A nanobody against the PpiC domain of a Rickettsia typhi parvulin

A loop phenylalanine, with an aspartate right beside it, was the landmark of this site on the PpiC domain of the parvulin-like PPIase from Rickettsia typhi. The binder was a 120-residue nanobody. All structures were computed rather than measured, and each outcome reflects how a structure prediction model rated that variant's interface.

Target sequence: KEQIKVAHILVKSQKEANTVKTKLSKGGNFNKLAEEFSLDKATASNGGVIGYIILNQSGQLVPEFENKAFALKVNEVSTPVKTDFGWHIIKVLE

Starting nanobody: EVQLVESGGGLVQPGGSLRLSCAASGFTLDNRVSSWVRQAPGKGLEWIGRINPFGDTEYNPSLKSLVTISRDNSKNTLYLQMNSLRAEDTATYYCATRGLYNPGGARDYWGQGTTVTVSS

The two are predicted to dock like this:
Amino acid sequence: KEQIKVAHILVKSQKEANTVKTKLSKGGNFNKLAEEFSLDKATASNGGVIGYIILNQSGQLVPEFENKAFALKVNEVSTPVKTDFGWHIIKVLE
Amino acid sequence: EVQLVESGGGLVQPGGSLRLSCAASGFTLDNRVSSWVRQAPGKGLEWIGRINPFGDTEYNPSLKSLVTISRDNSKNTLYLQMNSLRAEDTATYYCATRGLYNPGGARDYWGQGTTVTVSS
Repeated sequence: KEQIKVAHILVKSQKEANTVKTKLSKGGNFNKLAEEFSLDKATASNGGVIGYIILNQSGQLVPEFENKAFALKVNEVSTPVKTDFGWHIIKVLE
Repeated sequence: EVQLVESGGGLVQPGGSLRLSCAASGFTLDNRVSSWVRQAPGKGLEWIGRINPFGDTEYNPSLKSLVTISRDNSKNTLYLQMNSLRAEDTATYYCATRGLYNPGGARDYWGQGTTVTVSS
């Protein structure tokens, strides 16, 4: 089974997600951007860190999120991902 | 101590209106996707609709004109407003909620249900 450690920044709209992605591509700090922009208050103050997830073992996250996250390499930041919770920028940490 | 508790059920006349409540304790509803589902006697579950963290709603098309889902974050409570009730709306009504991630395996929390009987 594959296990990864993930973080995310959750925003309301694709426009906001694109803004965050642009700031990241210009050298912005993922942790600081999560603190500033993320609507996920459970993780925002800790750099957006969700923790470890295991593919298909627990159903910990919605499929759209999991599928994108497991396609990323370590330290890779995703394109914006839409879920019922908003728009996510996902980073695999480990 | 995580709980969802539905209330507001009871006997109502056809054509009447009823508001059901779903009070959450042990967690907050403001960052969750919350749903109403019903089960008529002897039937399977029927999805009524859901509300996301932003207040956007989606409804079963067959019920859309009859129901409204809302959430009061200050009371940590989900509501189902039902209008123009019919005998076929007789059912047990459940609220359910899910977060973005579910450590420990369970995807949704469910309430115990409240029973609505529509009878002339």

Numbering runs sequentially along each chain and follows no antibody scheme. At the start, that phenylalanine, target F85, was surrounded by binder V33 from CDR1, P53 and F54 from CDR2, and L100 from CDR3. Its neighbour D84 formed salt bridges with binder R50 and R98. Further along CDR3, Y101 reached target D40, I50 and L61, N102 paired backbones with target Q60, and R107 rested on target G59. Each design was made from the best one so far, called the baseline.

The first design, G99L in CDR3, ranked about level with the start. Glycine had only grazed target F85, and leucine did no more despite its bulk. Nearby, binder N52 gained a hydrogen bond to the backbone of target D84, while binder Y101 let go of target D40. The substitution was not kept.

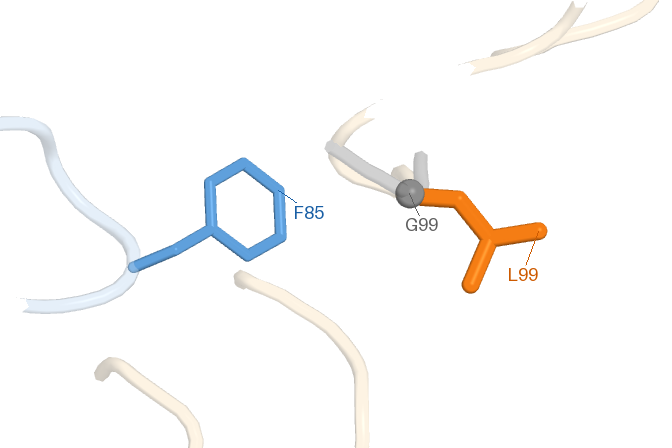
G99L beside target F85, with the old residue in gray, the new one in orange and the target in blue. In every panel, a dashed line is a polar contact in that particular model; a bond that most other predictions lack is treated as absent in the text.

G99T also left the ranking essentially unchanged. Threonine, smaller than leucine and polar, made the same marginal contact with target F85, and again the bond to the target D84 backbone appeared as the one to D40 disappeared. The starting sequence remained the baseline.

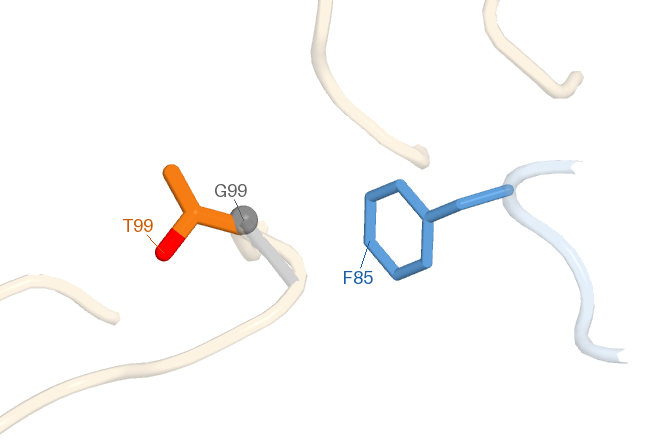
G99T, shown with target F85.

Combining R98Y, G99T and A106N in CDR3 gave a design that ranked far better. R98 had offered a salt bridge to target D84, whereas tyrosine hydrogen-bonded to that aspartate and also lay against target V62 and F85. An aromatic ring tipped with a hydroxyl plausibly suits a spot where a carboxylate borders nonpolar surface. T99 only brushed the target, and position 106 made no lasting contact before or after. Binder L100 gained a backbone-to-backbone hydrogen bond with target V62, and binder Y101 traded target D40 for the backbone of target Y52. The direct contacts pointed toward the tyrosine, but it was never tested alone, so the gain belonged to the set. All three were carried forward.

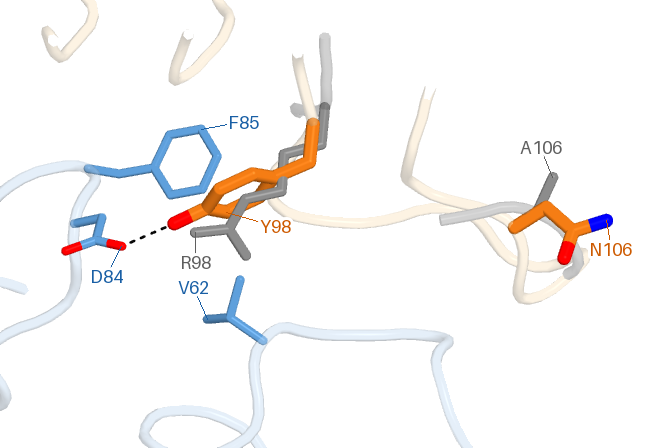
R98Y and A106N, with target V62, D84 and F85.

E58K in CDR2, together with T99G and D108Y in CDR3, ranked worse than this new baseline. Lysine removed a negative charge from near target D84, position 108 stayed off the interface, and glycine skimmed target V62 and F85 as threonine had. The more telling changes were indirect: binder Y98 lost its packing on target V62, and binder L100 lost its backbone bond to the same residue. CDR3 may have settled differently, though no single substitution could be blamed. None was kept.

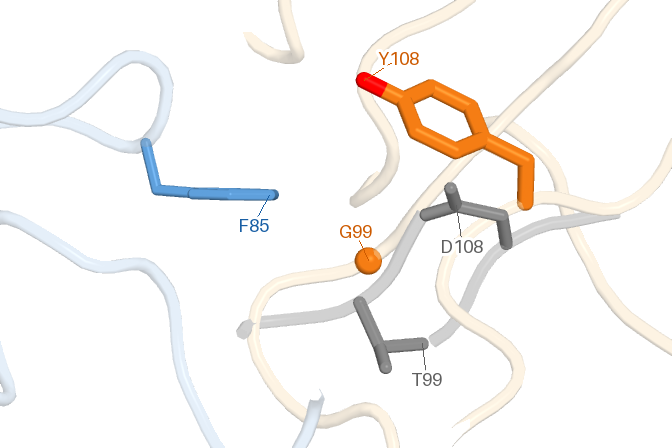
T99G and D108Y, with target F85.

G105Q in CDR3 was strongly disfavored by the calculation. Glycine had lightly touched target S58, G59 and Q60, and glutamine made only faint contact with the latter two. Although some contacts appeared elsewhere, binder P53 came off target F85, and binder F54 came off target L10 and L39. Glycine may allow a loop shape or close approach that glutamine cannot, but the local contacts did not explain so large a drop.

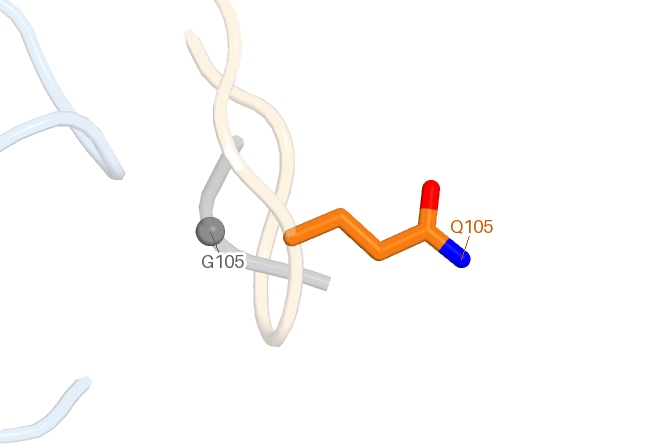
G105Q, with the old binder laid onto the new pose and no target residue near enough to draw.

The CDR3 pair T99G and G104R was expected to hurt binding and was discarded. Position 104 had no stable target contact as either residue, and position 99 remained peripheral. Yet binder L100 again lost its backbone bond to target V62, and binder Y101 bonded to target D40. Both designs that restored G99 shared this pattern, suggesting that a side chain there helps hold the Y98-containing loop in place, although neither isolated the reversion.

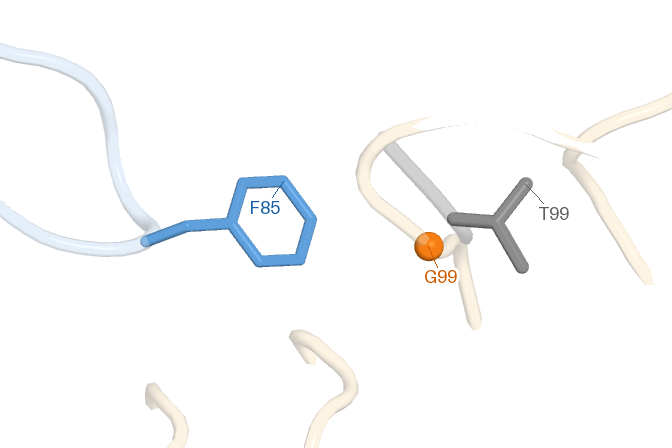
T99G, shown with target F85.

R107K in CDR3 ranked far worse. In the baseline, arginine hydrogen-bonded to the backbone of target G59 and lay along Q60, L61 and V62. With lysine, the nanobody could not be placed reliably. Since the positive charge was preserved, what mattered was probably arginine's reach and its flat, hydrogen-bonding guanidinium group.

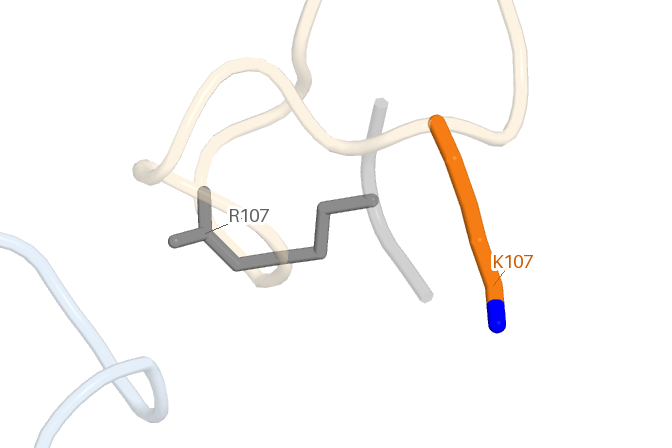
R107K, with the old binder superposed on the new pose and no target residue close enough to show.

The calculation heavily disfavored V33W, R50A and T99Y, one substitution in each CDR. V33 had sat against target D84 and F85, R50 had formed a salt bridge with D84, and T99 had grazed target V62 and F85. No trustworthy pose emerged. Crowding by two large rings and loss of the salt bridge were both reasonable explanations, but they could not be separated.

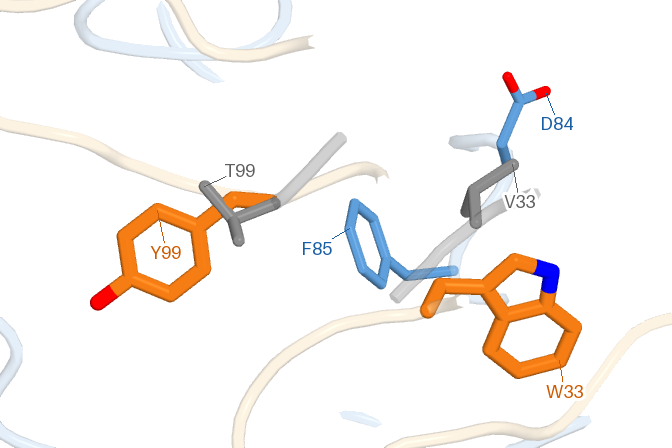
V33W and T99Y, with target D84 and F85.

F54E in CDR2 was expected to hurt binding badly. Phenylalanine had covered target L10, V11, K12 and L39, and the glutamate variant had no dependable binding geometry. A carboxylate was presumably a poor match for this largely nonpolar patch, even with a lysine at hand. The baseline stood.

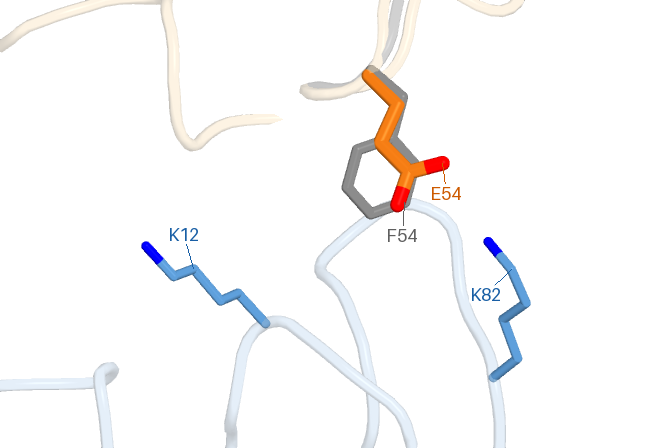
F54E with target K12 and K82, the old binder overlaid on the new pose.

E58K in CDR2 with N102D in CDR3 ranked slightly better. E58 had sat close to the like-charged target D84, while lysine made no persistent contact, so any benefit there may have been relief of repulsion. D102 kept asparagine's backbone bond with target Q60, and binder N52 gained one to the backbone of target D84. E58K had also appeared in a design that ranked worse, and neither substitution was tested alone. Both entered the baseline.

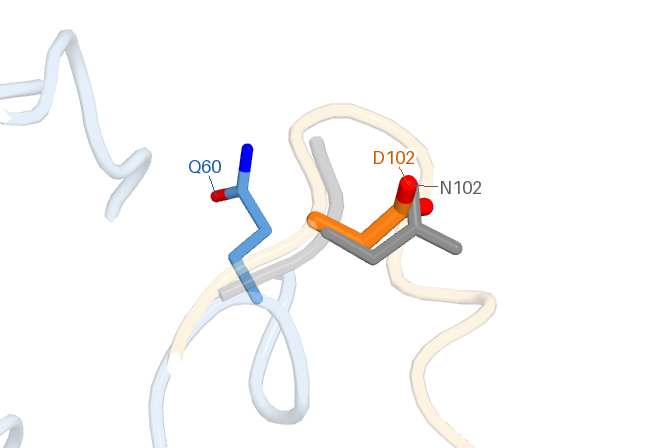
N102D, shown with target Q60.

F54T made little difference to the ranking. In this baseline phenylalanine touched target V11, K12 and L39, and threonine kept only K12. Binder L100 also lost target L61, and binder Y101 lost its bond to target Y52, so the contacts alone would have suggested a decline. The ring was apparently dispensable, which implied that glutamate's trouble lay more in its charge than in lost packing. F54 was retained.

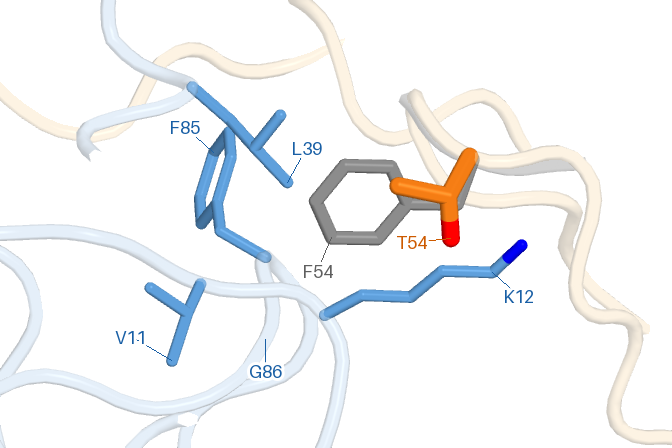
F54T among target V11, K12, L39, F85 and G86.

A design carrying F54S in CDR2 with L100F and Y101D in CDR3 ranked far worse. Besides its backbone bond, L100 had nestled among target L61, V62, F85 and H88. Y101 had contacted target I50, I53, Q60 and L61 and bonded to the Y52 backbone, while F54 had covered the patch around target K12. The variant gave no convincing complex. Enlarging a well-enclosed leucine or putting a charge against nonpolar residues could each be costly, and a contribution from the serine could not be excluded.

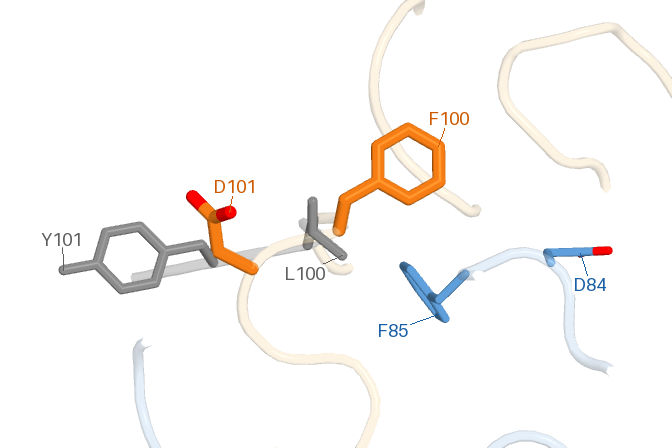
L100F and Y101D with target D84 and F85, the old binder laid onto the new pose.

L100M with R107M, both in CDR3, was strongly disfavored as well. The original residues had together gripped the target stretch from G59 to V62, and with the methionines the nanobody's placement became uncertain. Methionine lacks both leucine's branched shape and arginine's side-chain hydrogen-bond donors. The result agreed with R107K, but left open whether L100M alone would be tolerated.

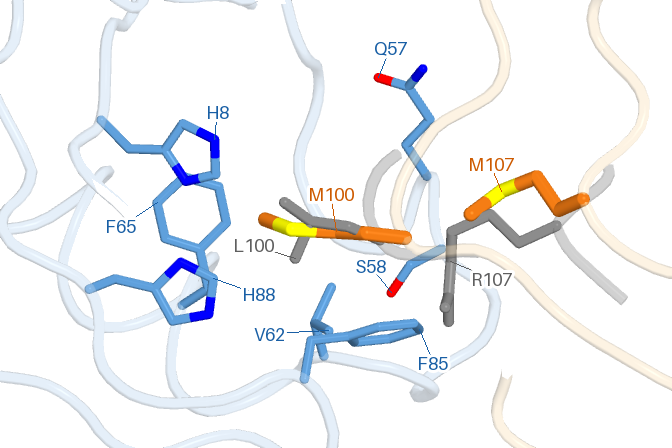
L100M and R107M, with target residues including V62, F65, F85 and H88.

T99V in CDR3 was slightly favored by the calculation and was kept. Valine swapped threonine's hydroxyl for a methyl group and made the same glancing contact with target V62 and F85. A nonpolar side chain of similar shape may suit those neighbours a little better, though the contacts showed no difference.

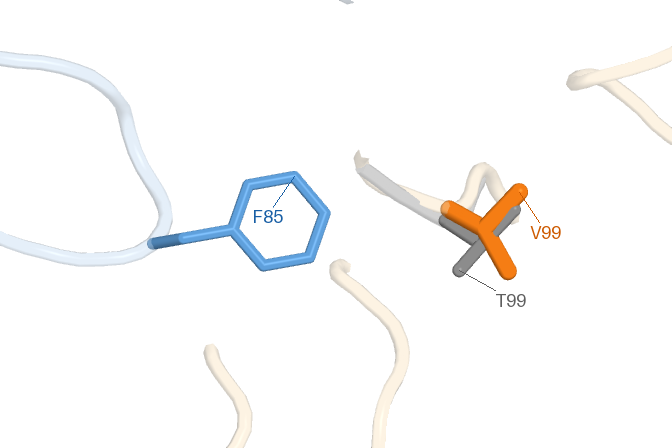
T99V, shown with target F85.

The best design overall thus carried E58K, R98Y, G99V, N102D and A106N. It ranked far better than the start, and its predicted interface was moderately confident.

Final nanobody: EVQLVESGGGLVQPGGSLRLSCAASGFTLDNRVSSWVRQAPGKGLEWIGRINPFGDTKYNPSLKSLVTISRDNSKNTLYLQMNSLRAEDTATYYCATYVLYDPGGNRDYWGQGTTVTVSS

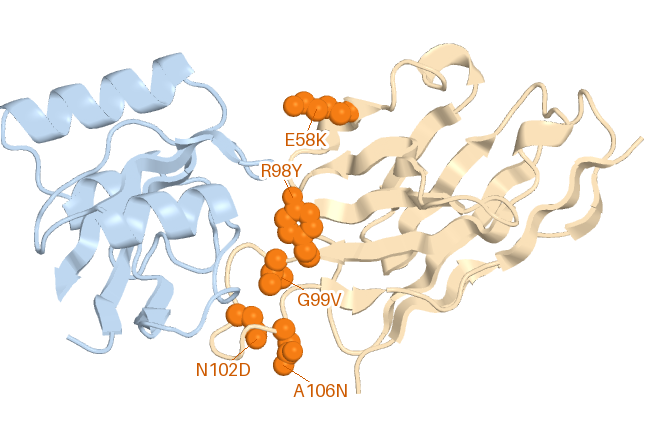
The whole final complex, with the target in pale blue, the binder in pale orange and side chains that differ from the start as orange spheres.

Taken together, the predictions favored a binder that enclosed target D84 and F85 while running CDR3 along target G59 to V62. In the best model, binder V33 and P53 flanked F85, R50 supplied a positive partner for D84, and Y98 combined aromatic packing with a hydrogen bond to that aspartate. Binder L100 filled the nonpolar centre, Y101 reached the target strand around I50 and Y52, and positions 100 and 102 paired backbones with the target loop. The calculation preferred arginine over lysine at binder position 107, glycine over glutamine at 105 and, alongside Y98, a small branched residue at 99. Position 54 accepted either phenylalanine or threonine but disfavored glutamate. On the weaker evidence of combined substitutions, the predictions also argued against an acid at 58, against large rings at 33 and 99 coupled with loss of R50, and against replacing the L100 and Y101 pair.